Scientist: The target is an SCP domain-containing protein from Cochliobolus heterostrophus, with this sequence: MEMKTLTHKRQLELNAMDTVTASKGVMIHKLNPGTFGQVLAPGDTTNFEHVFVGGWLCEKPETPGLDGVCQRESDGWDYRGQTGHAEILMSKDFSEIGCAHSTGIWCCDLA

The binder is a nanobody, numbered sequentially along its chain, and starts as: QVQLVESGGGSVQAGGSLRLSCVASGDISSIDVMGWFRQAPGKEREGVAALVVLSGITYYADSVKGRFTVSLDNAKNTVYLQMNSLKPEDTALYYCAALLRGLLAPFSPSLWGYWGQGTQVTVSA

The two are predicted to dock like this:
């Protein structure tokens, strides 16, 4: 199984920014036109890779391509039995991504 | 663990209306999104409608916009699908589904974690 590459798209980034700006620090979903999937997590602006890899992808640490990075990146995360964030990011339903942060919440929109 | 039970399916003439109900039970405090999917014979399961529990925001497939309405009664832990102006193309097995916190994909059935058993809707010409 090959690791899927998501292409950055500015409109999804703008959609994600609208979501986190409108929610004002609360994790509330909002799909603007052009967005078909969305992930949310808490985090600050300095740790996007820790949120993206540690918070989302490492829900399924056995995924090919992670190569043991979750031993470090999962530190501080409590998945509470969830795997859906890793699954949506690896889903064949999506090929494009855009992310944004505001008020302690990271959002990535997918299409 | 979450259990979802649909009801309200049946047979109706084209142009008619039906209201589906889905009662959620179990550990429902972690449910963030409730939704409806449908599967017609020989076709893949497709998203119909979704509702974000916390905000009340709703999403609809283009084929049902203006005809179907999803709503939630939090006191009864029940999501509804009001289906108006029904067409023969709406004939399908309708499923209630739920997503946990921080994830929304209204039209990607493989990503939803909890499913009901389905209720049949049949619309005759």
């Amino acid at each position: 199984m090959e690791m899927k590459t998501l292409t950055h798209k500015r409109q999804l980034e703008l959609n994600a920014m609208d979501t986190v700006t409108a929610s004002k620090g609360v994790m509330i979903h909002k799909l603007n036109p052009g967005t078909f999937g969305q992930v949310l997590a808490p985090g600050d602006t300095t740790n996007f890779e820790h949120v993206f890899v540690g918070g989302w992808l490492c829900e399924k640490p056995e995924t090919p391509g992670l190569d043991g990075v979750c031993q470090r990146e999962s530190d501080g995360w409590d998945y509470r039995g969830q795997t859906g964030h890793a699954e949506i990011l690896m889903s064949k339903d999506f090929s494009e991504i855009g992310c944004a942060h505001s008020t302690g919440i990271w959002c990535c929109d997918l299409a | 663990q979450v259990q979802l039970v649909e009801s309200g399916g049946g047979s109706v003439q084209a142009g008619g209306s039906l209201r589906l109900s889905c009662v959620a039970s179990g550990d429902i405090s972690s449910i963030d999104v409730m939704g409806w999917f449908r599967q017609a014979p020989g076709k893949e399961r497709e998203g119909v409608a979704a509702l974000v529990v916390l905000s009340g925001i709703t999403y609809y497939a283009d084929s049902v916009k203006g005809r179907f309405t999803v709503s939630l009664d939090n006191a009864k832990n029940t999501v509804y699908l009001q289906m108006n102006s029904l067409k023969p193309e709406d004939t399908a097995l309708y499923y209630c589904a739920a997503l946990l916190r921080g994830l929304l994909a209204p039209f990607s059935p493989s990503l939803w974690g909890y499913w009901g058993q389905g209720t049949q809707v049949t619309v005759s010409a």

How does it sit?

Colleague: Every structure and binding outcome here is computed, and none is measured. CDR2 residues V52, L54 and Y59 lie along the target loop from I28 to L31. In CDR3, G102 and L104 hydrogen-bond backbone to backbone with target strand residues L40 and Q38, while L103 and L111 rest against the target helix around I88. Swaps are always in the binder, and the partners they touch are the target's.

Scientist: The first candidate combines Y59F and G102L. Y59 rests on L31 and hydrogen-bonds to its backbone, while the G102 backbone bonds to L40 and H85. What happens?

Colleague: The pair is disfavored by the calculation, and no reliable pose emerges. Losing the tyrosine hydroxyl could matter, as could crowding at the glycine, but their effects can't be separated.

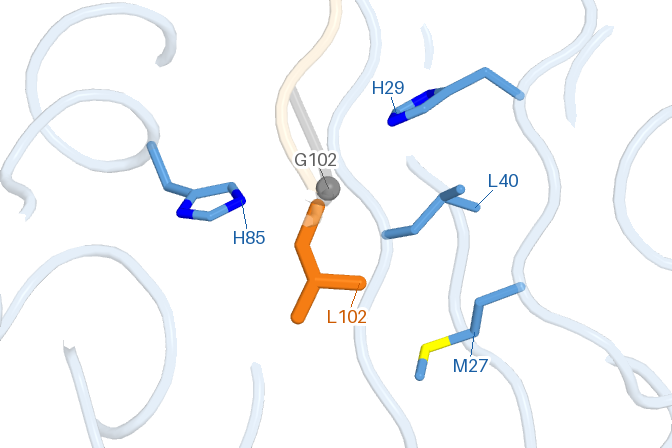
G102L near target M27, H29, L40 and H85, with the old side chain gray, the new one orange and target residues blue. Dashes in these pictures mark polar contacts in a single prediction; the description keeps to bonds found in a majority of the models.

Scientist: What about L100Y, in CDR3, where the leucine leans on Q82?

Colleague: It outperforms the start in silico and becomes the baseline. Tyrosine keeps Q82, extends onto G84 and H85, and hydrogen-bonds to the backbone of T83 and G84. A ring with a polar tip probably suits the exposed backbone where this helix begins.

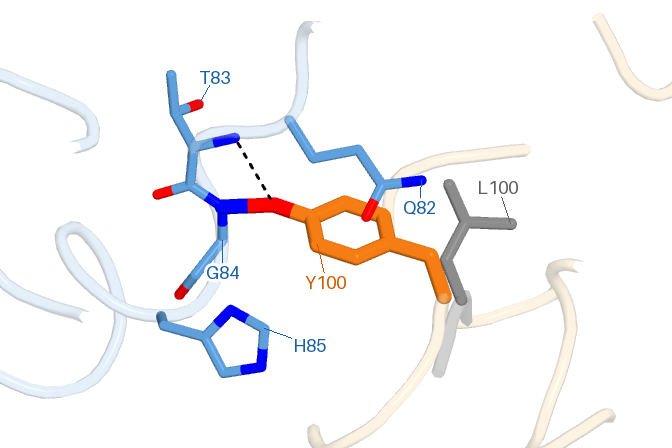
L100Y beside target Q82, T83, G84 and H85.

Scientist: And A105R? That CDR3 alanine only grazes F36, G37, I88 and F94.

Colleague: The calculation strongly disfavors it, and cannot place the binder with confidence. A long, charged side chain likely fits poorly among these nonpolar neighbors.

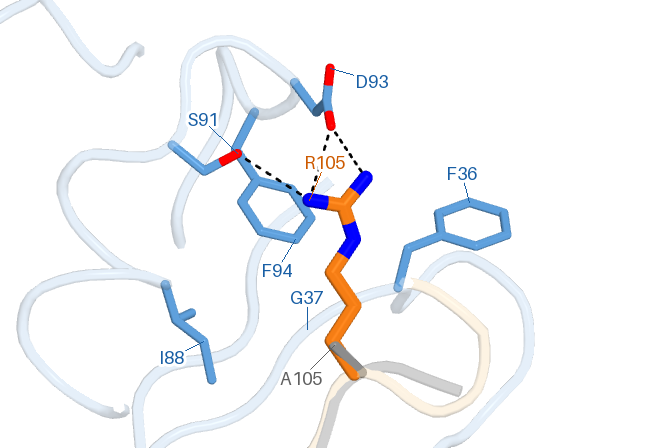
A105R among target F36, G37, I88, S91, D93 and F94.

Scientist: Take V33F with L104F. V33 in CDR1 brushes H29, and L104 lies against H29 and L31 while bonding to the Q38 backbone.

Colleague: This candidate underperforms badly in silico, with no dependable pose. Both swaps add bulk near H29, so crowding is plausible, though either could be responsible.

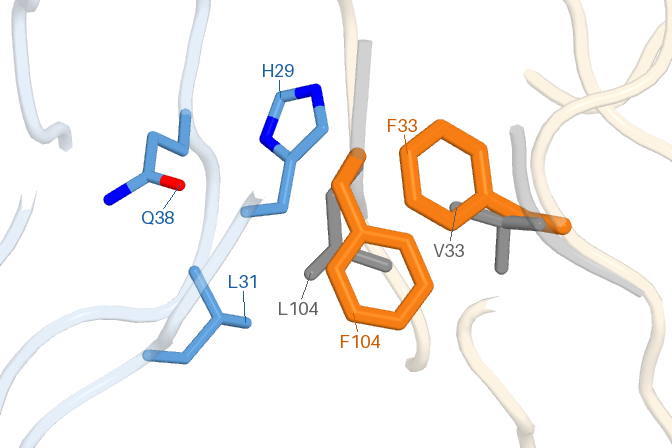
L104F and V33F with target H29, L31 and Q38.

Scientist: How do R101H and G102S fare? Both CDR3 residues bond to H85 through their backbones, and G102 also pairs with L40.

Colleague: They underperform in silico. Those bonds survive, H101 meets Q82 and S102 leans on L40, but binder Y100 loses contact with G84. The loop may shift, although the contacts don't settle the cause.

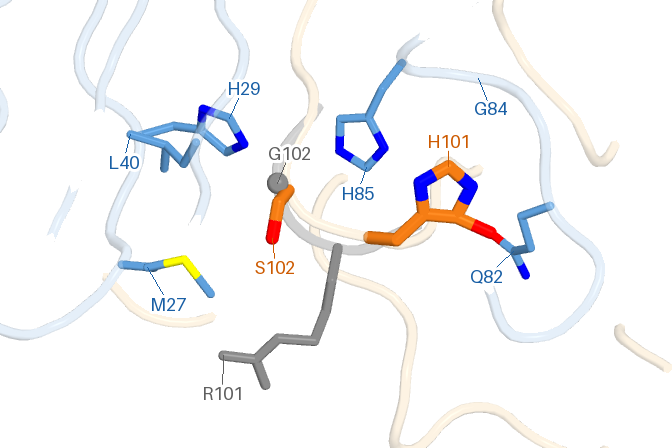
G102S and R101H near target M27, H29, L40, Q82, G84 and H85.

Scientist: Suppose L104Y comes alone, replacing the leucine that touches H29, L31 and Q38.

Colleague: It is heavily disfavored by the calculation, leaving the pose uncertain. Here the swap is isolated, and together with the phenylalanine candidate it suggests that this spot accommodates leucine better than an aromatic ring.

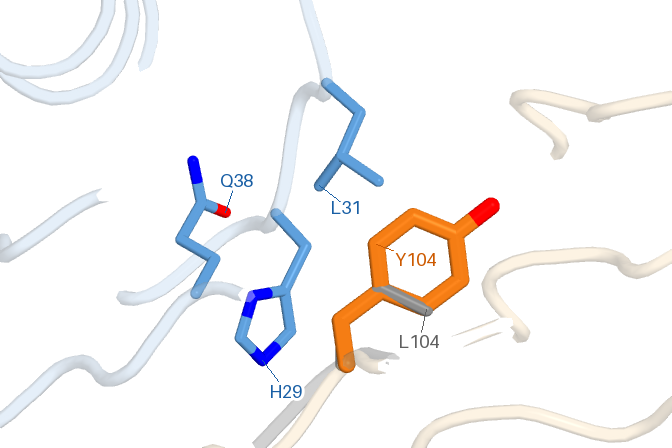
L104Y beside target H29, L31 and Q38.

Scientist: Next is L103R with S110W, both in CDR3. L103 covers G84 and I88 and bonds through its backbone to H29, while S110 skims D93.

Colleague: In silico, the pair underperforms by a wide margin, and no convincing complex forms. Arginine may put charge against a nonpolar patch, or tryptophan may be too large.

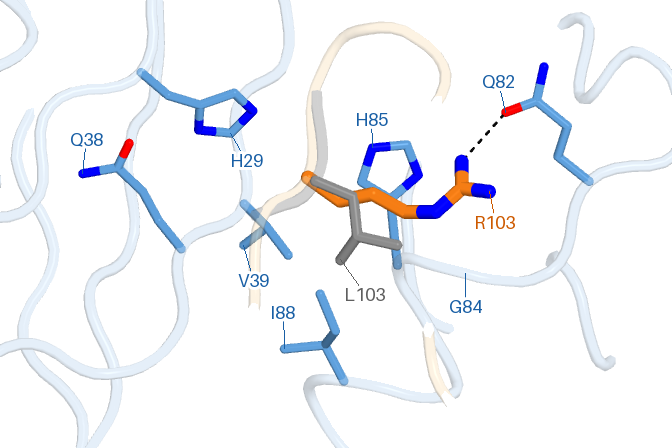
L103R amid target H29, Q38, V39, Q82, G84, H85 and I88.

Scientist: What if L103A accompanies A105P? That changes the leucine over G84 and I88, and the alanine near F36 and F94.

Colleague: The calculation strongly disfavors this too, and the placement is unreliable. Alanine offers less surface to the helix, and proline restricts the backbone, so either might unsettle the loop.

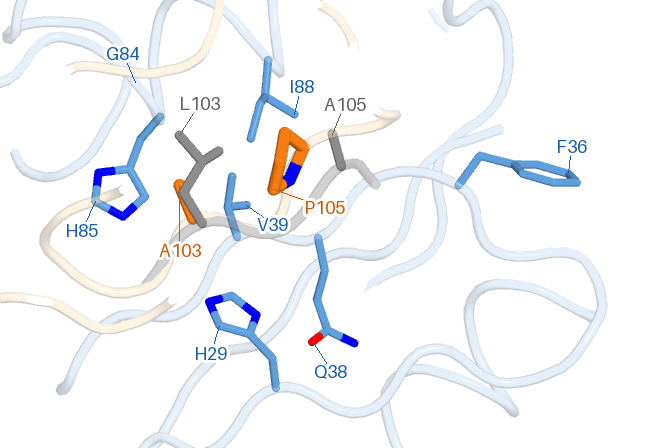
L103A and A105P with target H29, F36, Q38, V39, G84, H85 and I88.

Scientist: Now pair L103A with Y100L. L103 has those same contacts, and Y100 spans Q82 to H85.

Colleague: That greatly underperforms the baseline in silico, again without a trustworthy pose. This sequence differs from the start only by L103A, which suggests that position 103 needs more side chain than a methyl group.

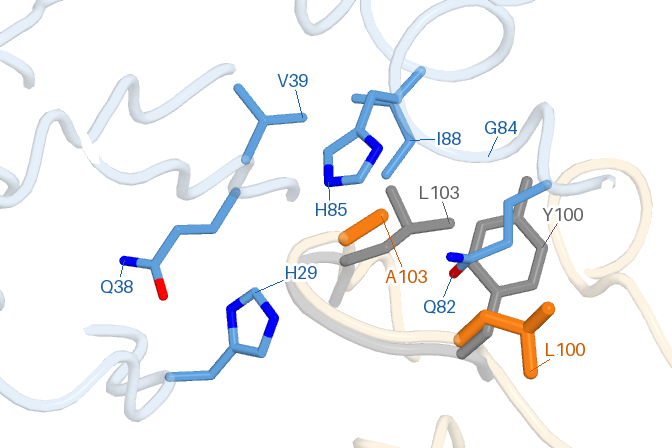
L103A and Y100L near target H29, Q38, V39, Q82, G84, H85 and I88.

Scientist: Consider I57R and G113R. I57 in CDR2 lightly touches H29 and K30, and G113 in CDR3 has no lasting partner.

Colleague: The pair is favored by the calculation, so both swaps enter the baseline. R57 lies against K30 despite their like charges, while R113 makes no stable contact. Binder Y100 loses G84, and R101 loses its bond to H85. The arginine's long stem may offer useful packing, but these contacts don't clearly explain the gain.

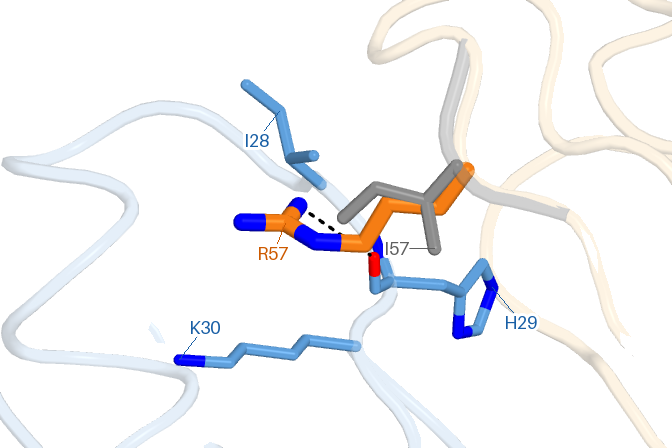
I57R beside target I28, H29 and K30.

Scientist: How about R57I with S108R? R57 sits against K30, and S108 in CDR3 hydrogen-bonds to D93.

Colleague: They are sharply disfavored by the calculation. R108 forms a salt bridge with D93 and reaches F94, but I57 merely brushes H29, and binder V52 loses H29. Whichever swap is responsible, a new salt bridge doesn't guarantee better predicted binding.

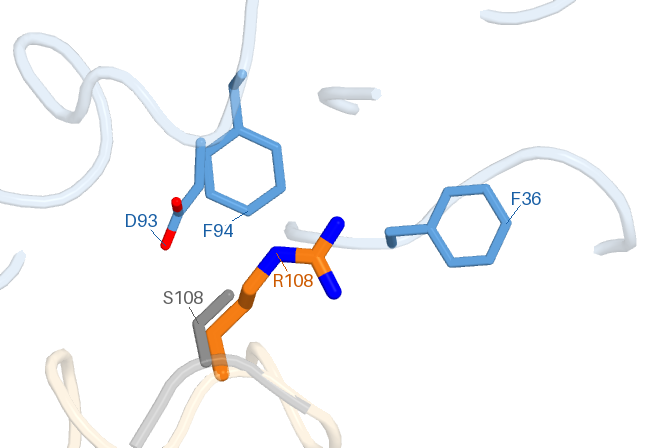
S108R near target F36, D93 and F94.

Scientist: Then L103I and L111I? L103 now covers G84, H85 and I88, and L111 rests on E87 and I88.

Colleague: Together they outperform the baseline in silico and are carried forward. Both isoleucines keep the same partners, and binder S30 gains a hydrogen bond to R80. Branching closer to the backbone may improve the fit or steady the loop, though neither swap can take sole credit.

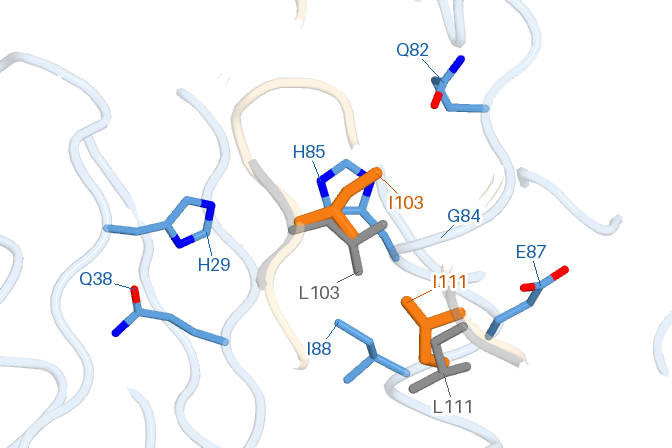
L103I and L111I with target H29, Q38, Q82, G84, H85, E87 and I88.

Scientist: What does I111H do at that contact with E87 and I88?

Colleague: It underperforms severely in silico. Histidine still touches both, but the bond from binder S30 to R80 disappears. A flat, polar ring probably matches I88 and the stem of E87 less well than an aliphatic side chain.

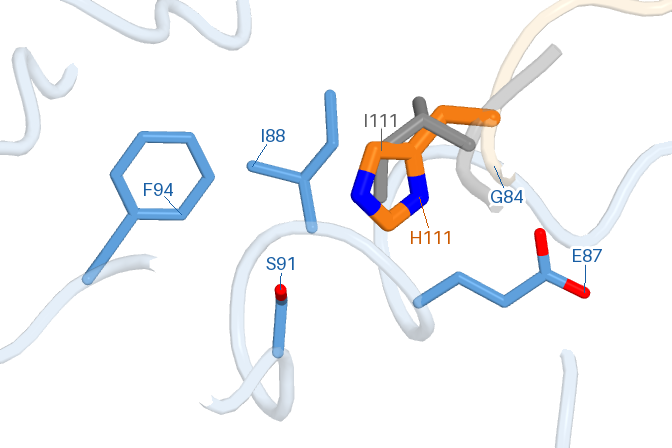
I111H near target G84, E87, I88, S91 and F94.

Scientist: Another candidate has Y59A and Y100L. Y59 holds L31 by packing and a hydrogen bond, and Y100 now rests only on Q82.

Colleague: The calculation disfavors it by a large margin. A59 scarcely reaches L31, L100 keeps Q82, and the binder's G102 backbone loses a bond it has acquired with H29. Losing the hold on L31 is a plausible cause, but position 100 may contribute.

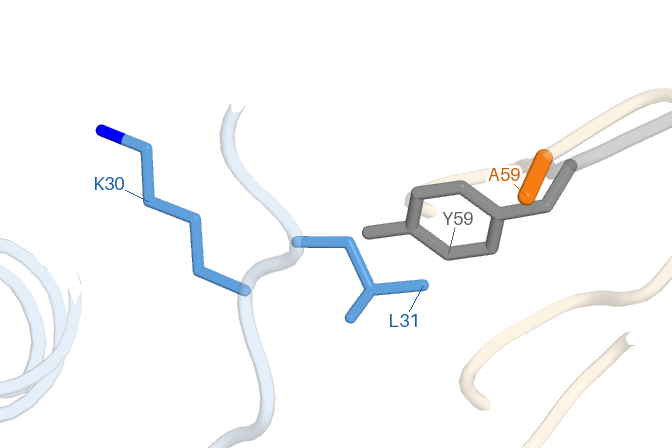
Y59A beside target K30 and L31.

Scientist: And Y100L with I103A, changing the tyrosine on Q82 and the isoleucine on G84, H85 and I88?

Colleague: This pair greatly underperforms in silico. L100 retains Q82, and A103 keeps G84 and H85 but misses I88. Binder S30 loses R80, and V52 and G102 lose H29. That fits a need to reach I88 from position 103, although two swaps are involved.

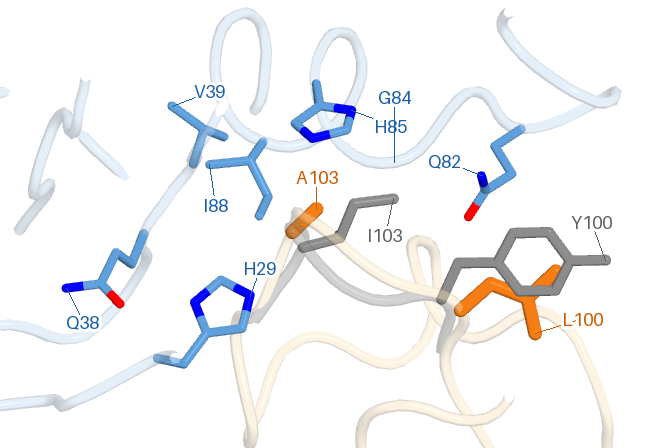
I103A and Y100L amid target H29, Q38, V39, Q82, G84, H85 and I88.

Scientist: What of G102Y with I111V? The G102 backbone bonds to H29, L40 and H85, and I111 lies on E87 and I88.

Colleague: They are strongly disfavored by the calculation. Y102 lies against M27 and L40 but drops the H29 bond, while V111 keeps its partners. Binder S108 gains F94, yet S30 loses R80, V52 loses H29 and R101 loses a contact with M27. The ring may displace its neighbors, or valine may be too short.

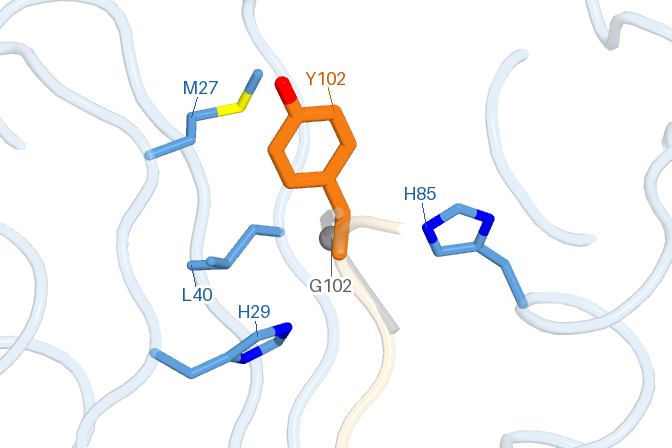
G102Y near target M27, H29, L40 and H85.

Scientist: Take I28T in the binder's CDR1 and L99Q in CDR3. Neither original residue touches the target consistently.

Colleague: The calculation favors the pair, and the baseline takes both. T28 still has no regular partner, Q99 just grazes G84, and binder A105 settles onto F94. The effect may be indirect, through loop shape, since the contacts explain little.

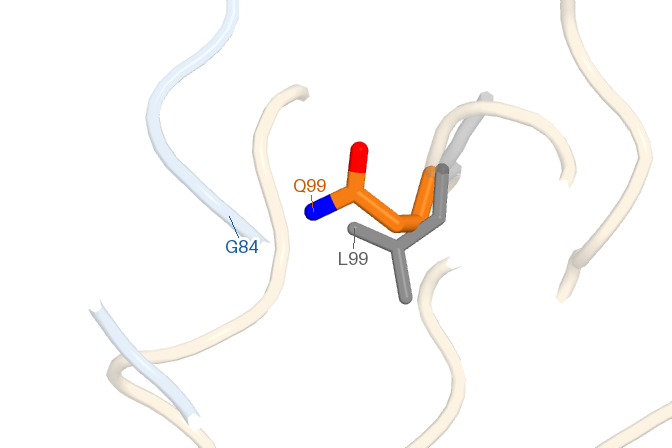
L99Q beside target G84.

Scientist: And I103Y, where isoleucine covers G84, H85 and I88 and its backbone bonds to H29?

Colleague: It underperforms in silico, so isoleucine stays. Tyrosine keeps those contacts and adds a hydrogen bond to Q82, but binder G102 loses its bond to H29. The larger ring may nudge the neighboring backbone out of place.

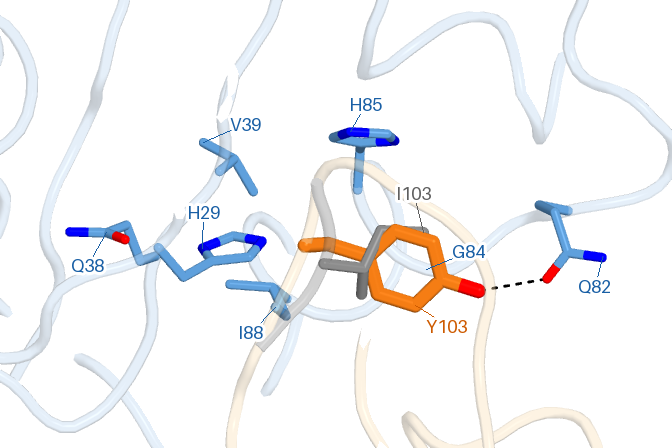
I103Y amid target H29, Q38, V39, Q82, G84, H85 and I88.

Scientist: Which design comes out best overall?

Colleague: The one carrying I28T, I57R, L99Q, L100Y, L103I, L111I and G113R. It far outperforms the start in silico, with a confidently predicted interface. Its sequence is: QVQLVESGGGSVQAGGSLRLSCVASGDTSSIDVMGWFRQAPGKEREGVAALVVLSGRTYYADSVKGRFTVSLDNAKNTVYLQMNSLKPEDTALYYCAAQYRGILAPFSPSIWRYWGQGTQVTVSA

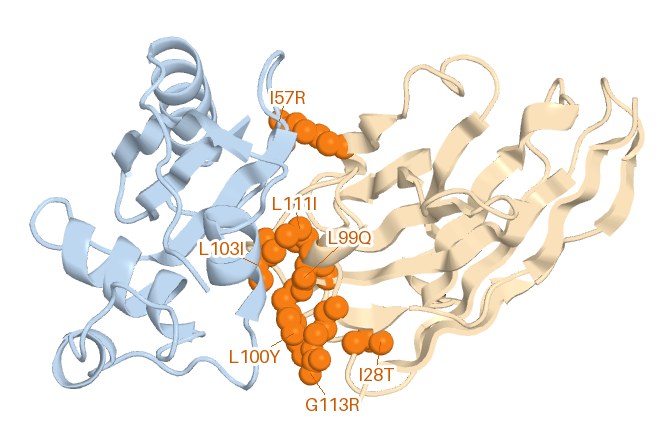
The whole final complex, with the target pale blue, the binder pale orange and side chains that differ from the start as orange spheres.

Scientist: So what does this target want from a binder?

Colleague: The predictions favor a CDR3 whose backbone bonds to target H29, Q38, L40 and H85, with modest nonpolar side chains around it. That means glycine at 102, isoleucines at 103 and 111 against target I88, leucine at 104 against H29 and L31, and alanine at 105 beside F94. Around this core, they favor tyrosine at 100 on Q82. The best design also has Y59 holding L31, R57 along K30 and S108 bonding to D93, though those positions change only in paired swaps, as does 102.

The clearest things to avoid are an aromatic ring at 104, arginine at 105, histidine at 111, and alanine or tyrosine at 103. An added hydrogen bond or salt bridge can come with weaker predicted binding, so check what the rest of the interface gives up.